A binder at this site on a bacterial PadR family transcriptional regulator must suit two kinds of chemistry: aliphatic and aromatic side chains that favor burial, and charged ones that favor water or an opposite charge. The starting design is a 65-residue minibinder whose second helix lies against the site. Every structure and outcome here is a computed prediction, with no assay behind it.

Target sequence: MATIDLIVLGMLKRESLSAYDIQKLVEYRNISKWVKISTPSIYKKVIQLEEKGLITSRTEKDRKMPEKAVYTLTDEGKEEFEKL

Starting binder: SSKKIIAKLDKKLEKLKPKAEKLAKEIKNGNGSGKTYKEYKEVQDEYIHAKIARFIYEYLAEDDQ

Mutations are always in the binder, and each variant is built on the running best, which begins as the starting design.

Ile5Arg changes a first-helix residue that has no steady contact with the target. The predicted effect on affinity is beneficial. Arg5 forms a salt bridge with target Glu82, probably because its long, positive side chain reaches a partner that isoleucine cannot use. This variant becomes the running best.

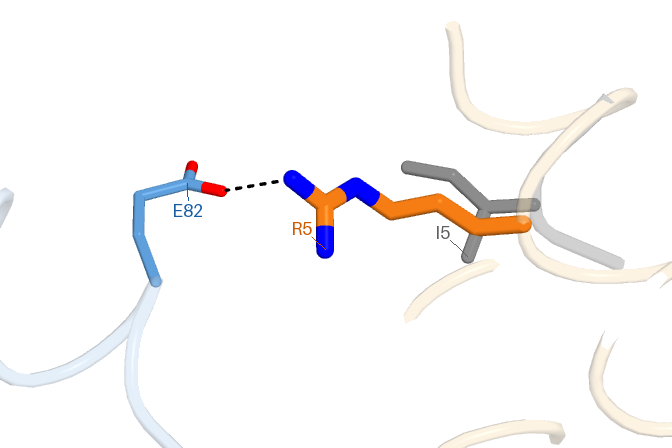
Ile5Arg beside target Glu82, with the old side chain gray, the new one orange and target residues blue. The close-ups each come from a single predicted structure, whose polar contacts are dashed; the text follows the consensus of the predictions, so the two can differ.

Ile48Asp/Lys51Asn/Leu60Tyr alters two neighbors of target Trp34, along with a leucine that rests on target Lys13, Arg14 and Phe81. Predicted affinity falls far below the running best. The model cannot place the binder reliably. Putting a charge beside the tryptophan or a bulky ring at position 60 could be responsible.

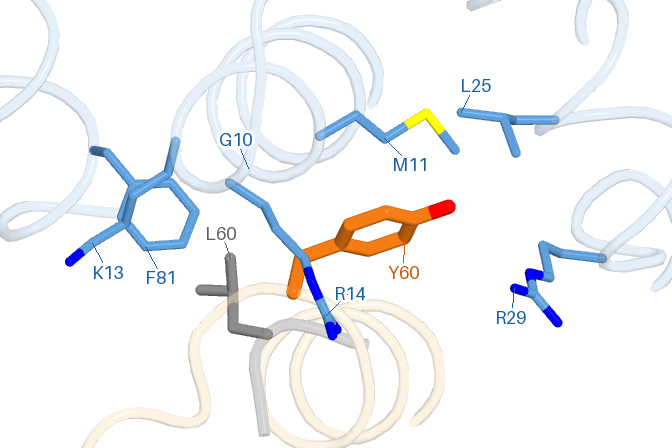
Leu60Tyr with target residues including Lys13, Arg14 and Phe81.

In Ile56Asp/Tyr59Leu/Asp63Gly, the original isoleucine covers target Ile7, Gly10 and Phe81, the tyrosine spans target Met11, Arg14, Leu25 and Arg29, and the aspartate pairs with that same Arg14. With these mutations, the modelled complex is much weaker. No trustworthy pose emerges, though burying an aspartate on a nonpolar patch is a plausible cost.

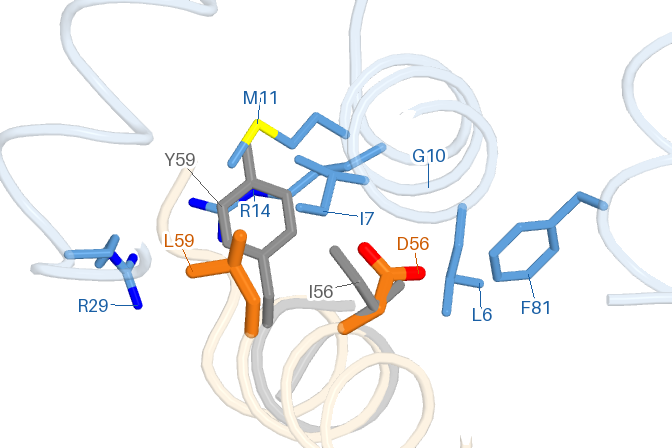
Tyr59Leu and Ile56Asp, laid onto the earlier design's pose, near target Ile7, Met11, Arg14 and Phe81.

His49Tyr/Tyr57Glu/Glu62Arg replaces a histidine that touches target Leu6 and hydrogen-bonds to the target's Leu84 backbone, a tyrosine on target Phe81, and a glutamate bridging target Arg14 and Arg29. Placed in the running best, it shifts predicted binding unfavorably. Tyr49 keeps the hydrogen bond, but Glu57 only grazes Phe81, and Arg62 brings a positive charge near Arg29. Trading attraction for repulsion likely contributes.

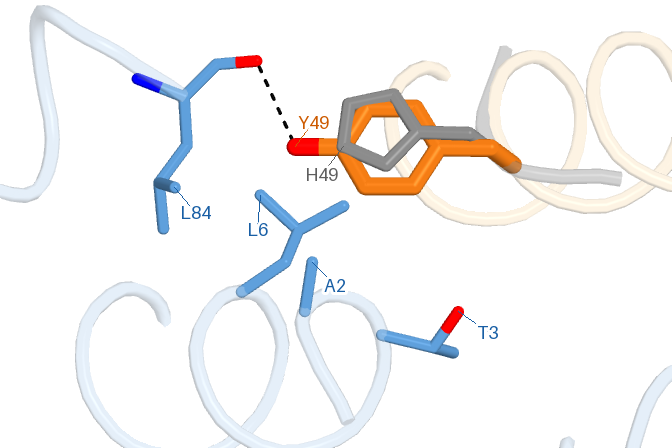
His49Tyr with target Ala2, Thr3, Leu6 and Leu84.

His49Tyr/Lys51Tyr/Phe55Ala combines the same histidine change with mutations of a lysine that skims target Trp34 and a phenylalanine lying on target Arg29, Ile31 and Trp34. This binder is predicted to roughly match the running best. Tyr49 adds target Ala2 and Thr3, Tyr51 settles against Trp34, and Ala55 hardly reaches Ile31. Gains and losses may cancel, and the variant is not kept.

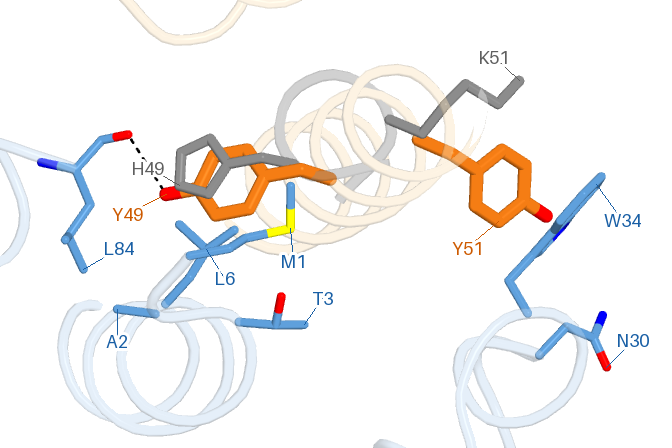
His49Tyr and Lys51Tyr near target Thr3, Leu6, Trp34 and Leu84.

Tyr47Phe removes a hydroxyl from a second-helix residue with no lasting target contact. The variant and the running best are expected to bind about equally. Phe47 also stays clear of the target, which probably explains the indifference, and the running best stands.

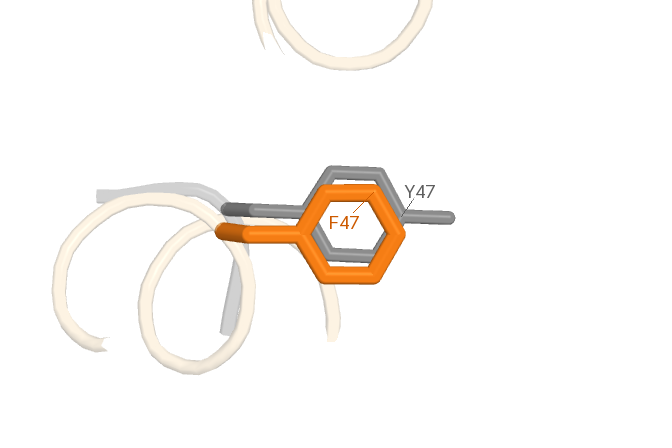
Tyr47Phe, with no target residue close enough to be drawn.

Ile48Val/Tyr57Trp/Tyr59Trp trims an isoleucine on target Trp34 and enlarges the tyrosines on target Phe81 and around target Met11. The computed effect on affinity is detrimental. Trp57 adds target Glu82, but Trp59 lacks the tyrosine's contact with target Arg29 and its backbone hydrogen bond to target Arg14. Binder Glu62 also loses its bridge to Arg14, so the larger rings may disturb this polar network.

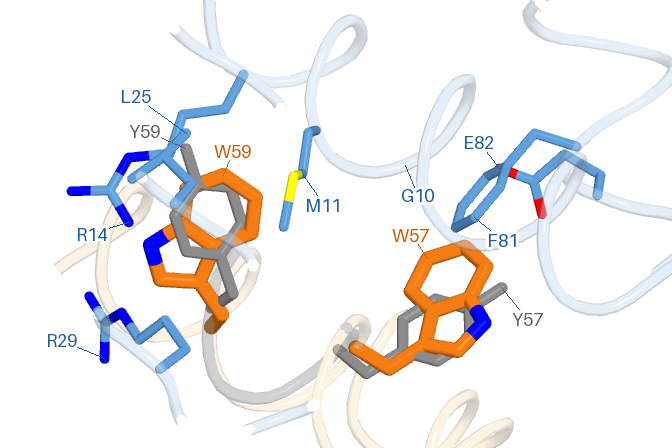
Tyr59Trp and Tyr57Trp near target Met11, Arg14, Leu25, Phe81 and Glu82.

Lys51Ala/Tyr57Phe/Tyr59His changes the same two tyrosines and shortens the lysine that brushes target Trp34. Predicted affinity drops sharply relative to the running best. Without a dependable pose the cause is uncertain, but the smaller, more polar histidine may fill the space at position 59 poorly.

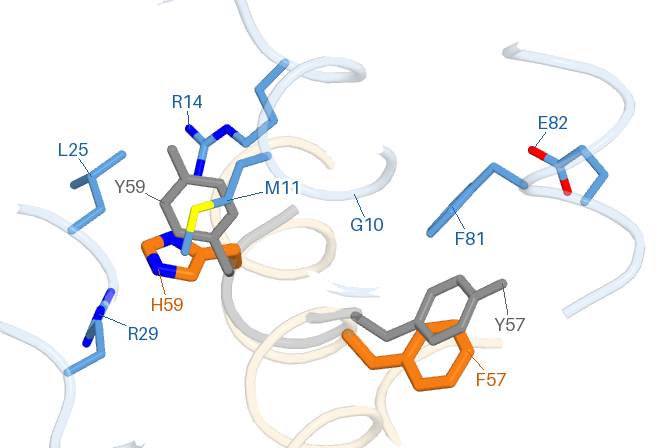
Tyr59His and Tyr57Phe near target Met11, Arg14, Arg29 and Phe81.

Glu14Asp/Tyr47Phe/Ile52Ala alters two residues without steady target contacts and an isoleucine set against target Leu6, Ile7 and Trp34. When it is introduced, the predicted complex is much tighter. Ala52 keeps Ile7 and Trp34, binder His49 gains target Met1 and a hydrogen bond to target Thr3, and binder Lys51 now rests on Trp34. A smaller residue at 52 may let the helix seat better, although no variant tests it alone. All three mutations join Arg5 in the running best.

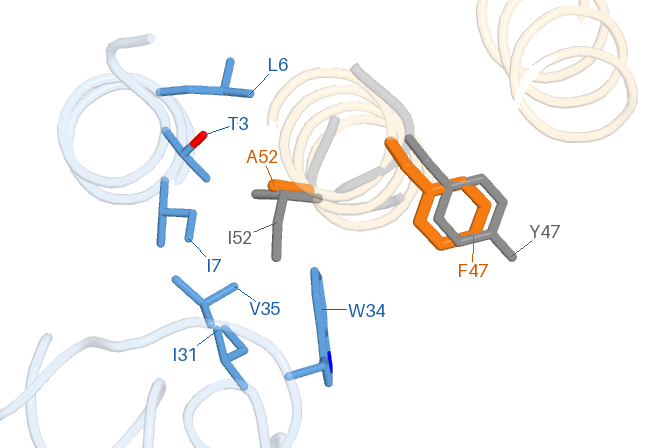
Ile52Ala and Tyr47Phe, with target residues including Leu6, Ile7 and Trp34.

Lys51Tyr now comes alone, replacing the lysine on target Trp34. In the running best, it shifts modelled binding very unfavorably. Tyr51 touches target Ile31 and Trp34, but binder Ala52 and Phe55 both lose Trp34. The new ring may crowd out its neighbors, which could have been avoided earlier when position 55 was alanine.

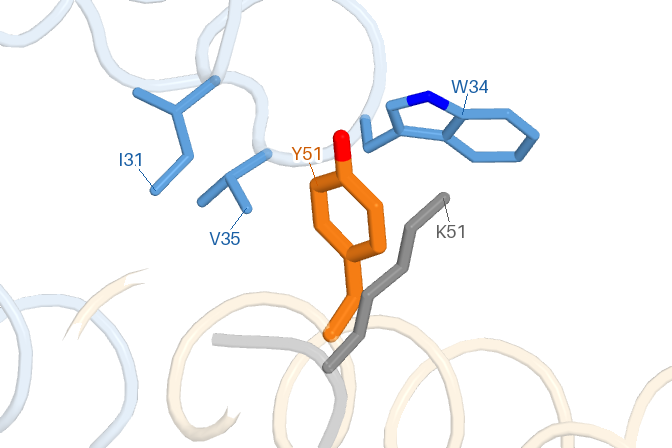
Lys51Tyr with target Ile31, Trp34 and Val35.

Ala53Arg lengthens a residue that barely reaches target Leu6. The resulting binder is predicted to be about level with the running best. Arg53 lies against target Leu6 and Leu84 and hydrogen-bonds to the latter's backbone. These added contacts bring no clear gain, and the mutation is left behind.

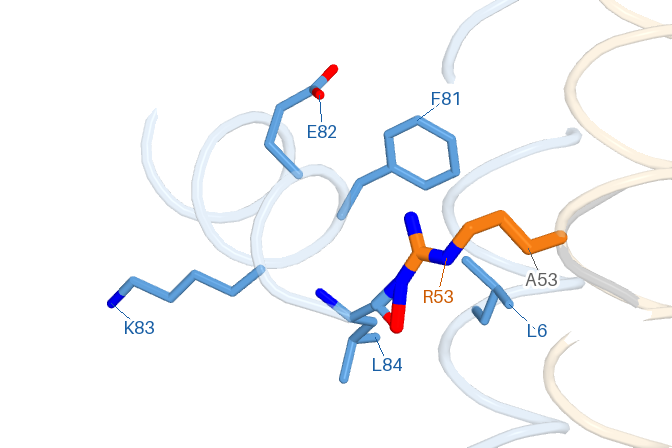
Ala53Arg with target residues including Leu6 and Leu84.

Asp45Glu/Ala52Ile/Asp63Glu extends an aspartate grazing target Met1, the alanine on target Ile7 and Trp34, and the aspartate paired with target Arg14. Against the running best, this variant is expected to bind far more weakly. Glu63 keeps the salt bridge, Glu45 makes no steady contact, and Ile52 touches more of the target than alanine does. Yet binder His49 loses target Met1 and Thr3, supporting the idea that bulk at 52 hinders seating.

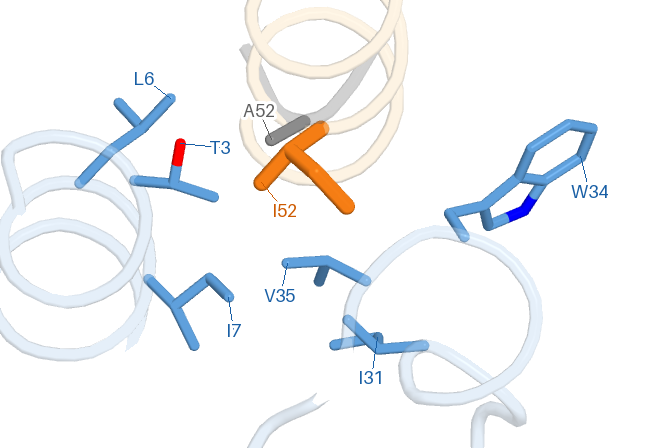
Ala52Ile with target Thr3, Leu6, Ile7, Ile31, Trp34 and Val35.

Lys51Tyr/Ala52Ser/Ala53Lys changes three consecutive residues, the first two on target Trp34 and the third just reaching target Leu6. The predicted effect on affinity is strongly detrimental. Lys53 leans on Leu6, but Tyr51 contacts target Ile31 instead of Trp34, and Ser52 makes only glancing contacts. Binder Arg5 loses its salt bridge, and binder His49 its hydrogen bond to target Thr3. Tyr51 is already costly alone, so serine's share is unclear.

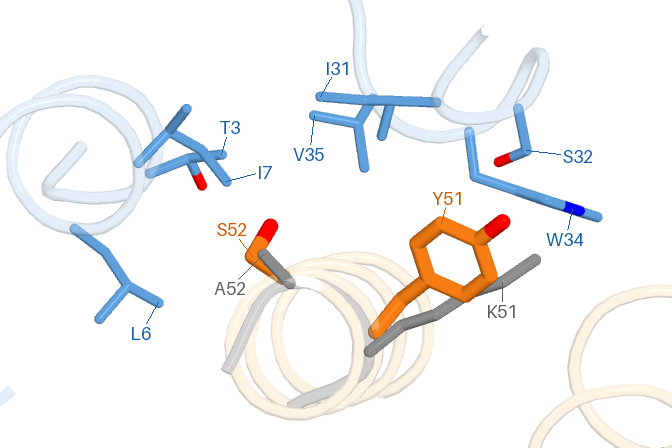
Ala52Ser and Lys51Tyr near target Ile7, Ile31, Trp34 and Val35.

Glu62Ile removes the carboxylate that bridges target Arg14 and Arg29. Computed affinity decreases relative to the running best. Ile62 scarcely touches Arg14, and binder Tyr59 loses Arg29. This single mutation suggests that the acid both attracts the arginines and helps hold one against the tyrosine.

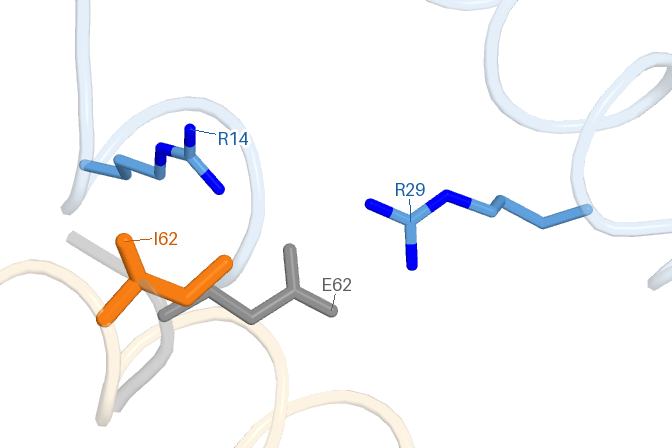
Glu62Ile with target Arg14 and Arg29.

Ala52Gln/Leu60Met/Glu62Gln replaces the alanine on target Ile7 and Trp34, the leucine on target Lys13, Arg14 and Phe81, and that bridging glutamate. With these changes, the predicted complex is far weaker. No pose is convincing, but polar bulk at 52 and lost charge at 62 are both reasonable suspects.

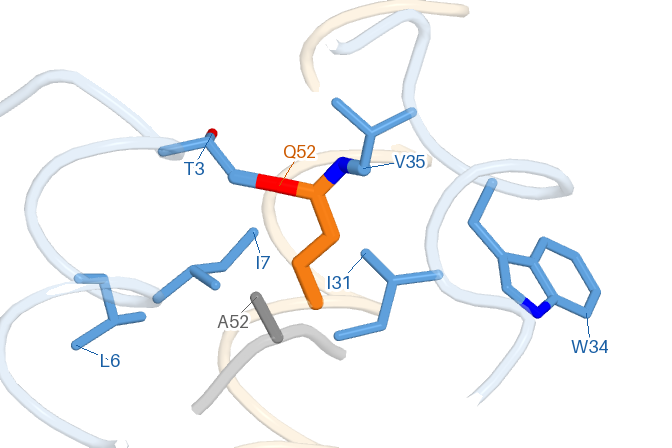
Ala52Gln with target residues including Leu6, Ile7 and Trp34.

Lys8Arg/Glu21Lys/Phe55Ile alters two first-helix residues lacking steady target contacts and the ring on target Arg29, Ile31 and Trp34. Placed in the running best, it leaves predicted binding about where it was. Ile55 retains only Ile31, while binder Ala53 and Ile56 gain packing on target Leu6. Position 55 appears not to require a ring, but the variant is not adopted.

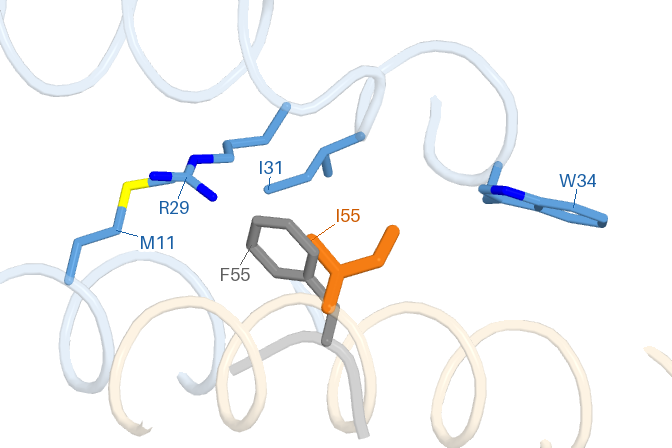
Phe55Ile with target Met11, Arg29, Ile31 and Trp34.

Ile56Ala/Tyr57Asp/Glu62Asp shrinks two residues that contact target Phe81 and the glutamate between the target's arginines. This binder is predicted to underperform the running best by a wide margin. Ala56 loses target Ile7 and Gly10, Asp57 has no steady partner, and Asp62 only grazes the arginines. Lost nonpolar coverage and an acid with too little reach probably both matter.

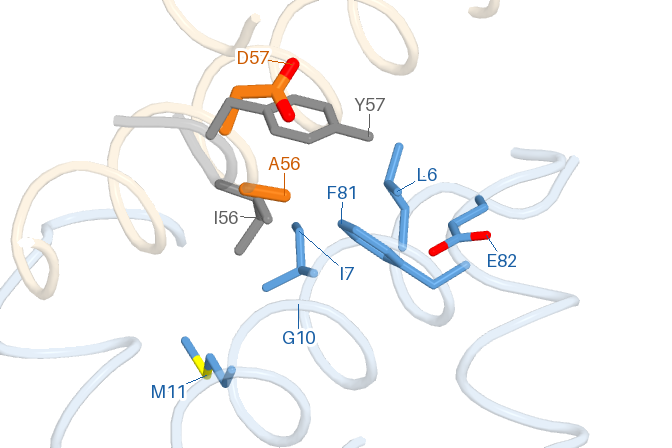
Ile56Ala and Tyr57Asp near target Ile7, Gly10 and Phe81.

Asp45Ser/Ala52Leu/Tyr59Ile changes the aspartate skimming target Met1, the alanine on target Ile7 and Trp34, and the tyrosine spanning target Met11, Arg14, Leu25 and Arg29. Compared with the running best, the variant is expected to bind much more weakly. Its placement is too uncertain to show contacts, though crowding at 52 and losing the ring at 59 would fit earlier results.

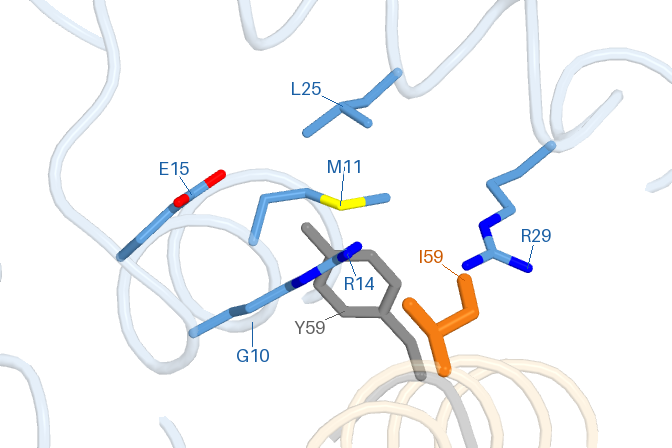
Tyr59Ile with target residues including Met11, Arg14, Leu25 and Arg29.

Ala52Glu/Leu60Ile/Glu62Arg mutates the alanine on target Ile7 and Trp34, the leucine beside target Phe81, and the glutamate paired with target Arg14 and Arg29. The modelled effect on affinity is severely detrimental. No reliable pose is found, possibly because an acid would face nonpolar residues while an arginine would face like charges.

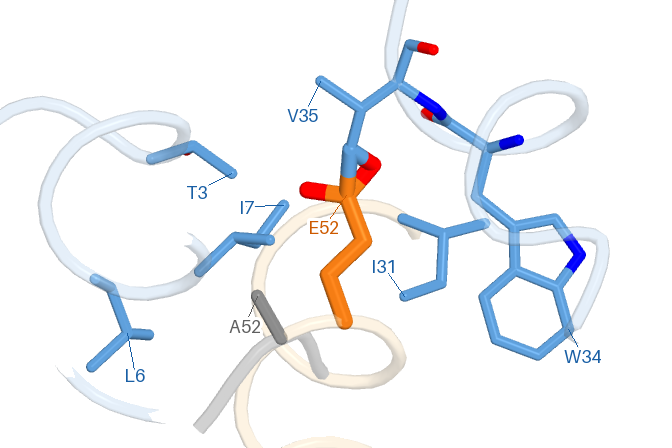
Ala52Glu with target residues including Ile7, Trp34 and Val35.

The best design overall is Ile5Arg/Glu14Asp/Tyr47Phe/Ile52Ala, which has a confidently modelled interface and is predicted to bind far better than the start.

Final binder: SSKKRIAKLDKKLDKLKPKAEKLAKEIKNGNGSGKTYKEYKEVQDEFIHAKAARFIYEYLAEDDQ

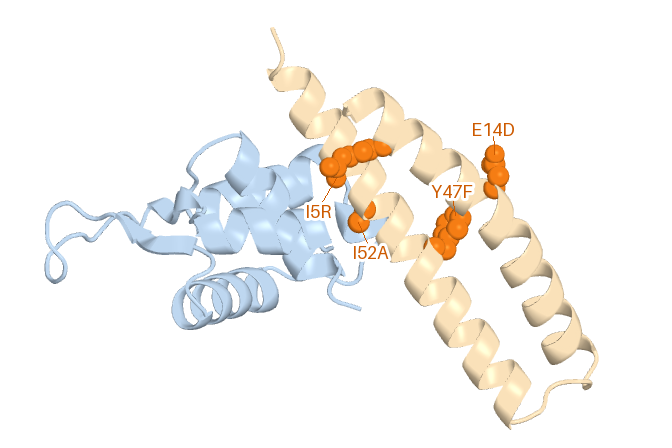
The final complex, with the target pale blue, the binder pale orange and side chains that differ from the start as orange spheres.

For this target, the predictions favor a helix with a closely fitted nonpolar face and complementary charges at its edges. Binder position 52 does best as a small alanine against target Ile7 and Trp34, with Lys51 beside it and His49 hydrogen-bonding to target Thr3 and the Leu84 backbone. Binder Ile56, Tyr57 and Leu60 cover target Phe81, while Tyr59 spans target Met11, Arg14, Leu25 and Arg29. Every variant altering these four fares worse, although always with other mutations present. At the edges, the model favors arginine at 5 for target Glu82 and glutamate at 62 for the target's two arginines, with an acid at 63 also pairing with Arg14.

Binder positions 47, 53 and 55 appear more tolerant. The predictions argue against bulk or charge at 52, tyrosine at 51 alongside Phe55, acids on the nonpolar face, and a neutral, positive or shortened side chain at 62. Extra contacts alone do not guarantee a better predicted fit.